# Fitting an antibody to a charged patch on a DUF7344 protein

The surface this antibody covers is built around an exposed loop, with acidic side chains in the middle and arginines around the rim. A helix carrying a tryptophan borders one side, while a short strand and the turn after it border another. The target is a DUF7344 domain-containing protein from Haloarculaceae, possibly just one domain of it, and the binder is an antibody Fv.

Target sequence: MDNTESVQDAATEIESRLSALLHALRALRRRRVVRLLDSSLSEDVVSTRWLARQVAGTENETAPVHATSKQYKNVYNALSQTHLPTLSNANIIVYDPQRQEVRSGPALRLAVLLLDITEPTIEVFYT

Starting design: VH: EVQLQQSGAELVKPGASVKLSCTASGFTDTDYSMHWVKQRPEKGLEWIGRISMDTLEAKYDPKFQDKATITADTSSNTAYLQLSSLTSEDTAVYYCAGIHPAQGNYWGQGTTLTVSS VL: DIQMTQSPASLSASVGETVTITCRASGNIYFQLAWYQQKQGKSPQLLVYNADKLADGVPSRFSGSGSGTQYSLKINSLQPEDFGSYYCQHTLEPPRTFGGGTKLEIK

Computed backbone of the complex, before any changes:
Amino acid sequence: MDNTESVQDAATEIESRLSALLHALRALRRRRVVRLLDSSLSEDVVSTRWLARQVAGTENETAPVHATSKQYKNVYNALSQTHLPTLSNANIIVYDPQRQEVRSGPALRLAVLLLDITEPTIEVFYT
Amino acid sequence: EVQLQQSGAELVKPGASVKLSCTASGFTDTDYSMHWVKQRPEKGLEWIGRISMDTLEAKYDPKFQDKATITADTSSNTAYLQLSSLTSEDTAVYYCAGIHPAQGNYWGQGTTLTVSS
Amino acid sequence: DIQMTQSPASLSASVGETVTITCRASGNIYFQLAWYQQKQGKSPQLLVYNADKLADGVPSRFSGSGSGTQYSLKINSLQPEDFGSYYCQHTLEPPRTFGGGTKLEIK
């Protein structure tokens, strides 16, 4: 009897975490941030500025230092106003909007694992 | 290539203060942090704290909060560790480490501090 | 604050053997764990970050694993250059405490 309630609570928690995870990963810019933090050699905070330079470089097929001021500002504003808060709400990152600092959150590895499973599976399905 | 150069060995008396330095070369920007680590003879590693070379914010292990002050000069890529009210427990090798998200994790050669009367 | 318990404190092994060193965290660190190697008289060097990712230039005979509060470093087919001290460090948030260390000696 009591075991049924505990099993239901666990299943509801899994469903909630999956929904939040999938929502957070819908945008390409958010998936790029996840990949950048996963590959980051800094085991401390990185700046929103650094993330924006990396993303702007990738989007414009150039080195991060060569992204134009306008390209950088567009990405920075989107990260700070929308994408970093969205990732933080899913516990994928820890975001400090006042200091503009970001570090890995509890769910980062889970997000990475989902991408690592789904991206090759999508590739195989369509080739 | 990234290199971290630490200041030379120090011999100081109990009760004094000392300021150790660590200068990085080869990082492409200031998006890195400088960490300080203590190692007493035949002992393990102890994390003291770190400073962001971007924001200059320092964070410490509470056990070192009243002992250590970490500062930096970003124009010279130099971080400093000041140790106050020195005792024999402060005799150790002090390492700096520079950690950059893209360029990696680099360590200085260590600075030996000896506190002796 | 998260405390790291590393075991064993010392370990003797022969060249060619496989060894495992473990770290236990006092709370969940969500894969945010590094492994360092320190050879006698030298500075520490990063081996593994984020629990299971090898730092550049580290031989593939090293591997990290674990989750939650339990993490391990495995060294397959020990080489003479692998003897020295090993430290884990959690990287979840400051203070970024180290484990007590493991001295790996030749048998």

Binder residues are marked HC for the heavy chain or LC for the light chain, and unmarked residues belong to the target. Numbering runs sequentially along each chain rather than following an antibody scheme. The structures, and every verdict on whether a swap strengthens, weakens or preserves binding, come from computation rather than measurement.

## The light chain near R109 and R103

Step 1 tries LC K53R, and the modelled interaction is essentially unchanged. The lysine in CDR-L2 forms a salt bridge with D38 while sitting close to the like charge of R109. Arginine keeps both the attraction and the awkward neighbour, so it seems to offer nothing new. The starting design stays.

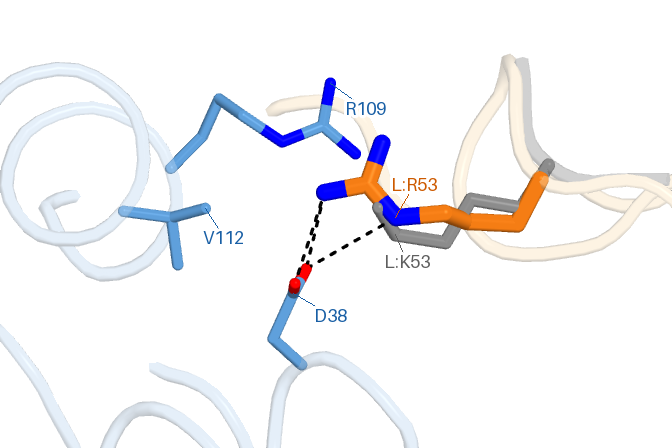
LC K53R beside target D38, R109 and V112, with the old side chain in gray, the new one in orange and target residues in blue. Throughout, dashed lines are the polar contacts of just the one model drawn; the text goes by what most predictions agree on, which may be fewer bonds.

Step 2 is LC L92F, which is expected to help. Leucine at this CDR-L3 position only grazes R103. Phenylalanine rests against P106, and a backbone hydrogen bond to R103 appears. Aromatic rings pair well with proline, and that fit may hold the loop where the hydrogen bond can form. This becomes the best design so far.

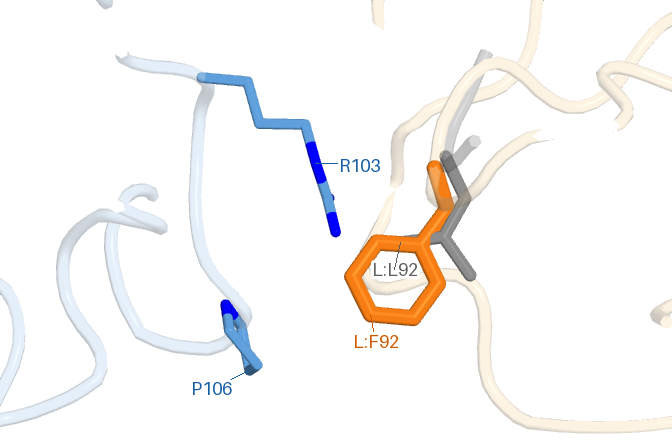
LC L92F with target R103 and P106.

## The central loop, from S42 to V46

Step 3 combines HC S33Y, HC I99V and LC E93N, and the modelled interaction gets stronger. In CDR-H1, the serine's hydrogen bond to D44 gives way to a tyrosine that lies against V45, V46 and E101 and hydrogen bonds to E101. Its ring and hydroxyl suit a patch that is partly greasy and partly polar. HC V99 in CDR-H3 touches S42 just as isoleucine did, and LC N93 replaces a salt bridge to R103 with a hydrogen bond.

The tyrosine is the most visible change, but the credit belongs to the group. All three swaps are carried forward alongside LC L92F.

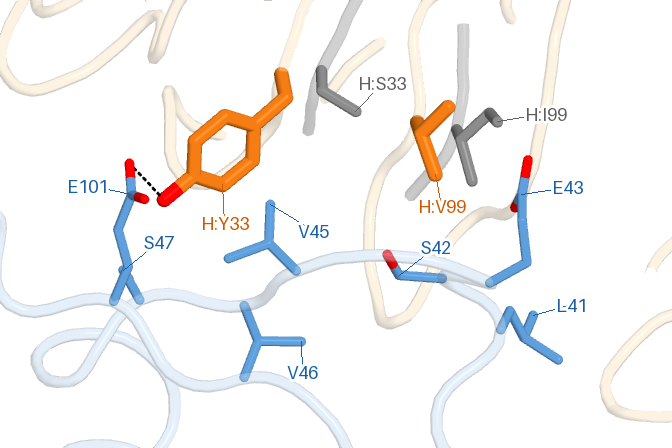
HC S33Y and HC I99V with target L41, S42, E43, V45, V46, S47 and E101.

Step 4 brings HC N105D, LC T91S and LC F92M, and this set is expected to hurt badly. HC N105 in CDR-H3 hydrogen bonds to E43, whereas aspartate finds no lasting partner, plausibly because the two acids repel. LC S91 keeps the threonine's contacts with E43. LC M92 keeps the backbone bond to R103 but loses P106. Either loss could matter, and the set is dropped.

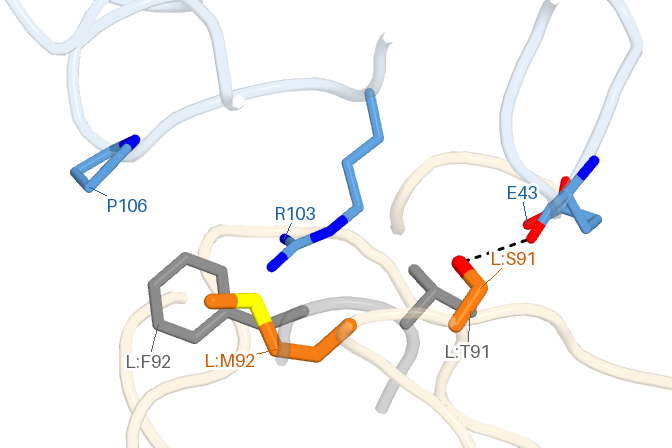
LC T91S and LC F92M with target E43, R103 and P106.

In step 5, HC N105A alone makes the modelled interaction much weaker. Alanine cannot hydrogen bond to E43 and merely brushes L41, while HC Y33 slips away from V46. Both alanine and aspartate lack the asparagine's side-chain donor, which suggests that E43 needs one here. The asparagine stays.

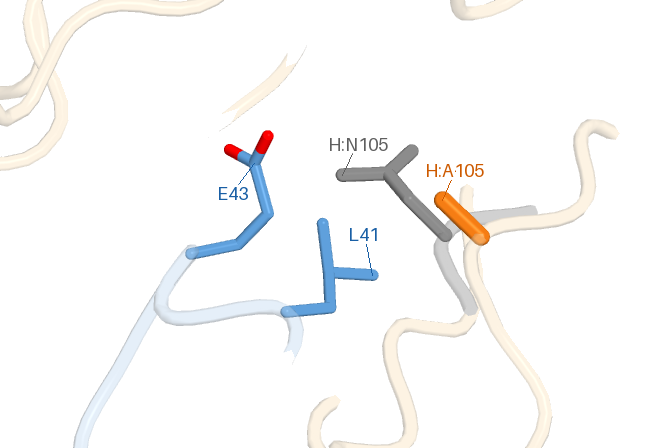
HC N105A with target L41 and E43.

## Around D38, L41 and W50

Step 6 returns to LC K53R, now on the updated design, and is expected to make no real difference. Both side chains form a salt bridge with D38 and a hydrogen bond to its backbone. Arginine also comes near the like charge of R109, and elsewhere HC D29 gains a salt bridge with R53. Either positive residue appears to serve D38, and lysine is retained.

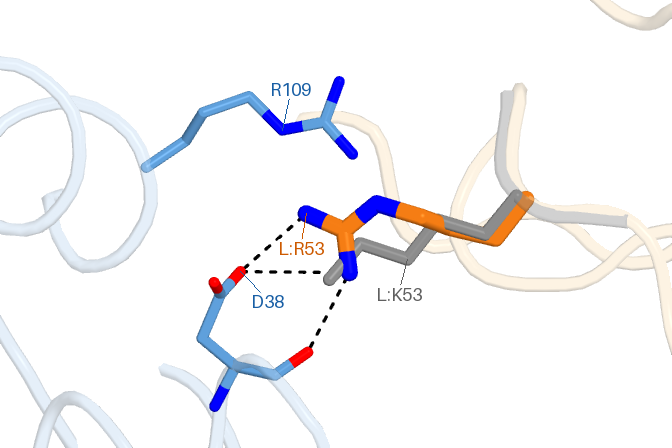
LC K53R with target D38 and R109.

With HC G104W in step 7, the modelled interaction weakens sharply. The glycine in CDR-H3 hardly contacts L41, and the far larger tryptophan does no more. Instead, the antibody shifts on the target, and HC Y33 loses its contact with V46 and its hydrogen bond to E101. The loop may need glycine's small size or its backbone freedom, so a residue with little contact is not necessarily spare. The swap is discarded.

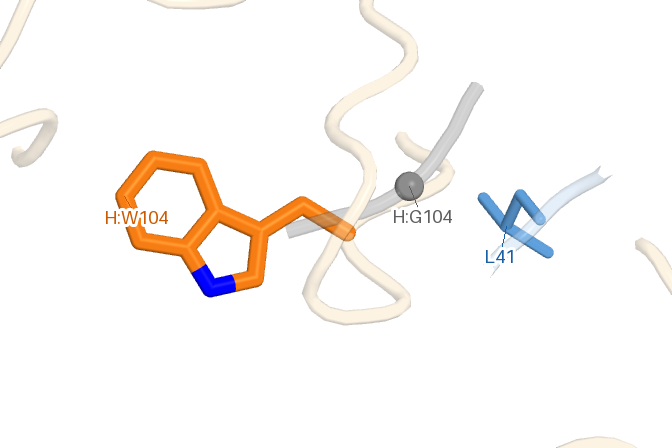
HC G104W with target L41.

Step 8, HC A102S, leaves the modelled interaction about level. Alanine at this CDR-H3 position skims L41, while serine makes a hydrogen bond to W50. A new hydrogen bond has to pay for the water it displaces, which may be why this one brings no clear gain. Alanine remains.

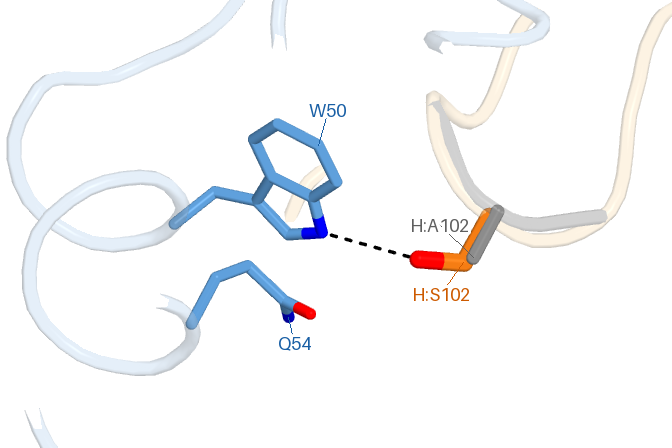
HC A102S with target W50 and Q54.

## The salt bridges to E43, D44 and the arginines

Step 9 makes the swaps HC H35K, HC R50I and LC D52W, which together are expected to do serious harm. HC R50 in CDR-H2 pairs with both D44 and E101 and leans on V45, but isoleucine scarcely reaches D44 or V45. HC K35 trades the histidine's contact with D44 for a salt bridge to E43. LC W52 lies against R109 without the aspartate's charge pairing.

Although HC K59 picks up a salt bridge to E101, the new pairs apparently cannot replace the old ones. The blame cannot be pinned on one swap, and none is kept.

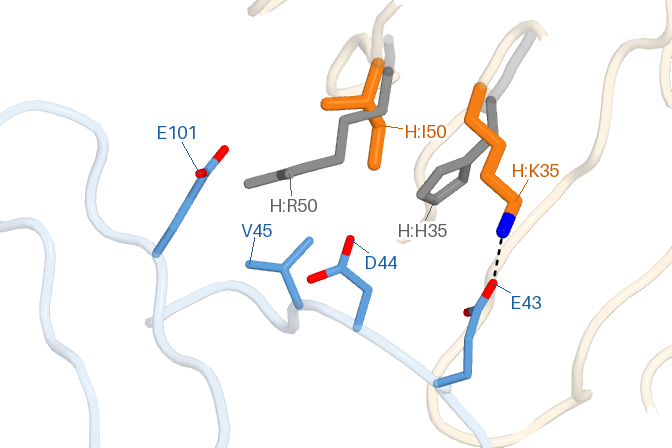
HC R50I and HC H35K with target E43, D44, V45 and E101.

Step 10 tests HC D31L, LC F92L and LC R96G, and the modelled interaction becomes far weaker. Leucine at HC 31 in CDR-H1 still touches W50 but gives up the salt bridges to R49 and R53. LC L92 loses the contact with P106 and the backbone bond to R103. Glycine at LC 96 in CDR-L3 leaves E43 and D44 without the arginine that paired with both. Separate parts of the site lose their partners at once, so the cost is probably shared. The best design so far stands.

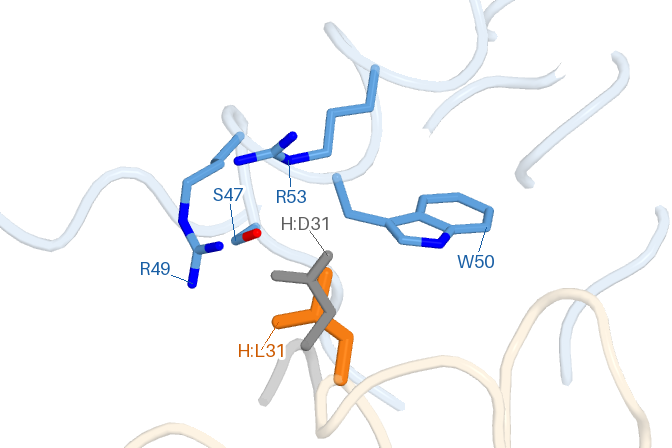
HC D31L with target S47, R49, W50 and R53.

## The rim from R99 to R109, and the CDR3 loops

Step 11 groups HC E57D, LC Y30N and LC Q32Y, and is expected neither to help nor to hurt. The shorter acid at HC 57 in CDR-H2 keeps the salt bridge to R99, though it sits near the like charge of E101. In CDR-L1, LC N30 touches P106 as tyrosine did. LC Y32 keeps the glutamine's hydrogen bond to the S104 backbone, loses the one to G105 and adds contact with R103.

HC T30 and HC D31 also lose their bonds to R49, and HC Y33 leaves V46, so these particular losses need not signal a poorer design. The swaps are not adopted.

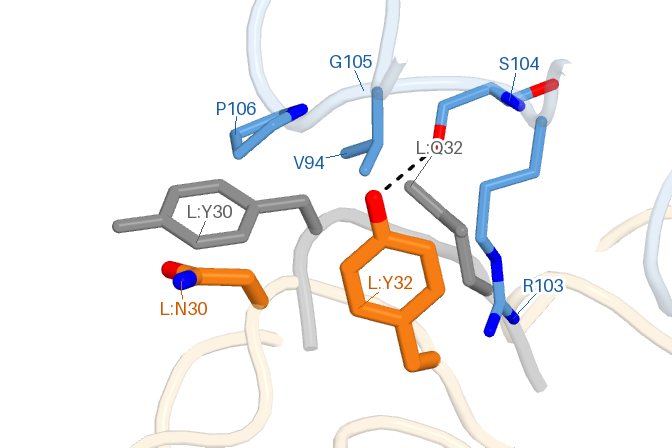
LC Q32Y and LC Y30N with target V94, R103, S104, G105 and P106.

For step 12, HC G104M, LC F92L and LC P94A are expected to hurt severely. Beforehand, HC G104 and LC P94 make only glancing contact with L41 and R103 respectively, while LC F92 engages R103 and P106. Afterwards, the antibody cannot be placed reliably on the target, so there are no new contacts to explain the result. Replacing a glycine and a proline could reshape both CDR3 loops, but that is conjecture. The set is left behind.

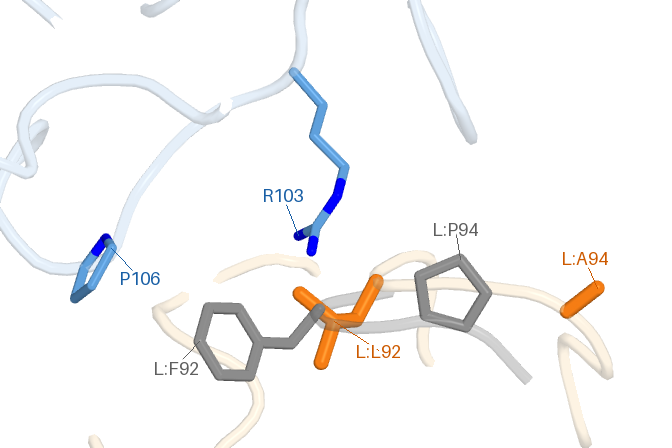
LC F92L and LC P94A with target R103 and P106.

The modelled interaction holds steady in step 13, with LC N50S. Asparagine in CDR-L2 makes a backbone hydrogen bond with R109, and serine keeps it while adding one with E43. Bonds involving the backbone can survive a change of side chain, which may explain the tolerance. Asparagine is left in place.

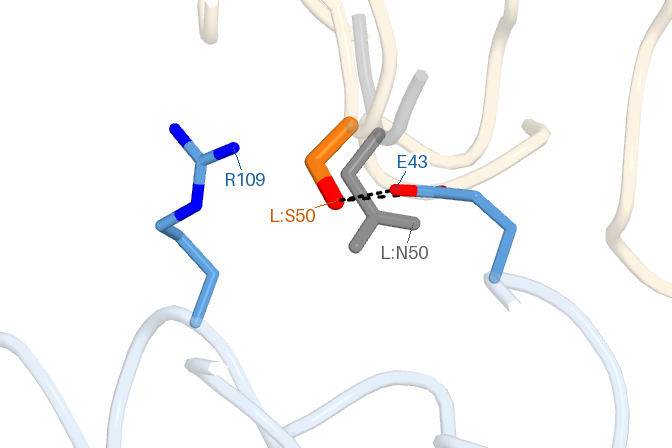
LC N50S with target E43 and R109.

## The helix bearing R49, W50 and R53

Step 14 puts together HC D31K, HC K59E and LC Y30A, and the modelled interaction gets weaker. Lysine at HC 31 rests against R49 and W50, but a positive side chain cannot keep the aspartate's salt bridges to the arginines. HC E59 in CDR-H2 touches R99, yet exchanges like-charge proximity to R99 for the same problem with E101. LC A30 still meets P106, though LC F92 no longer does. The reversal at HC 31 is a plausible cause, but it is not isolated. These swaps are set aside.

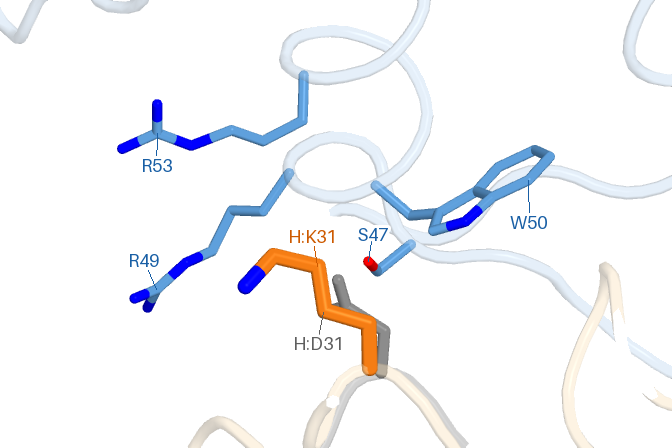
HC D31K with target S47, R49, W50 and R53.

Step 15 introduces HC D31N, LC Y30R and LC R96K, a combination expected to hurt a great deal. HC N31 stays against W50 and hydrogen bonds to S47, but loses the salt bridges to R49 and R53. LC R30 maintains contact with P106. LC K96 pairs with D44 and no longer with E43, perhaps because lysine lacks arginine's broad charged head. HC Y33 also loses its hydrogen bond to E101. Even conservative-looking swaps can undo charge pairs, and these are not taken forward.

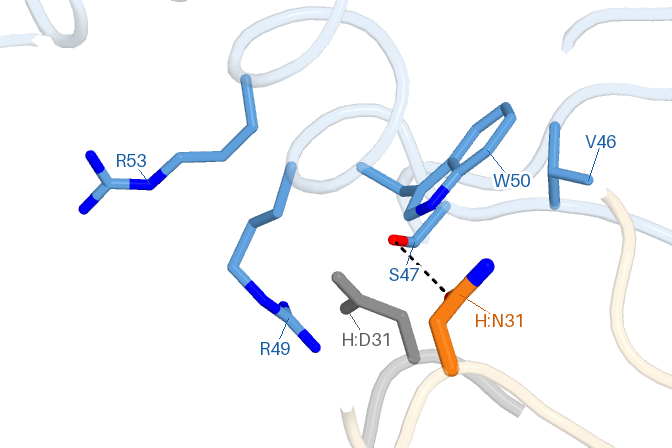
HC D31N with target V46, S47, R49, W50 and R53.

## What this surface asks of a binder

The best design overall is the one from step 3, carrying HC S33Y, HC I99V, LC L92F and LC E93N. Its modelled interaction is much stronger than that of the starting design, and its interface is predicted with confidence.

Final design: VH: EVQLQQSGAELVKPGASVKLSCTASGFTDTDYYMHWVKQRPEKGLEWIGRISMDTLEAKYDPKFQDKATITADTSSNTAYLQLSSLTSEDTAVYYCAGVHPAQGNYWGQGTTLTVSS VL: DIQMTQSPASLSASVGETVTITCRASGNIYFQLAWYQQKQGKSPQLLVYNADKLADGVPSRFSGSGSGTQYSLKINSLQPEDFGSYYCQHTFNPPRTFGGGTKLEIK

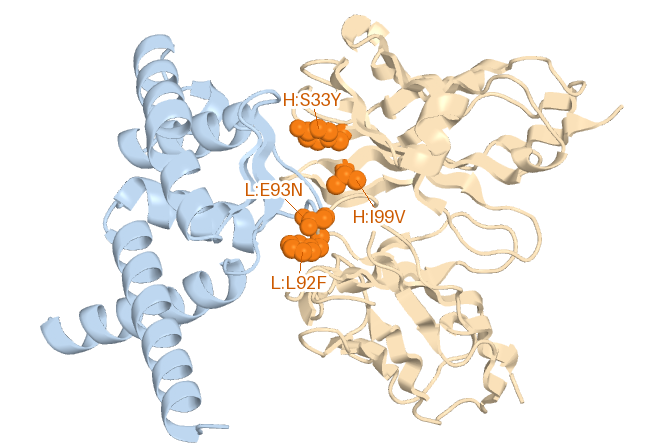
The whole final complex, with the target in pale blue, the binder in pale orange and side chains that differ from the start as orange spheres.

The predictions favor positive charges and hydrogen bond donors at the acidic centre. HC N105 serves E43, LC R96 spans E43 and D44, and HC R50 links D44 with E101. Around the rim they favor acids facing arginines: HC D31 for R49 and R53, HC D54 for R49, an acid at HC 57 for R99, and LC D52 for R109. D38 accepts lysine or arginine at LC 53.

Aromatic rings suit the less polar patches, with LC F92 against P106 and HC Y33 over V45 and V46. The evidence is most direct for LC F92, HC N105 and HC G104, each tested by a single swap. Support for HC Y33 and for the salt bridges at HC 31, HC 50, LC 52 and LC 96 comes from grouped swaps.

Small polar changes at HC 102 and LC 50 appear tolerated but bring no clear predicted gain. The predictions argue against bulk at HC 104, losing the donor at HC 105, giving up the ring at LC 92, and neutralizing or reversing the charges that face this surface's acids and arginines.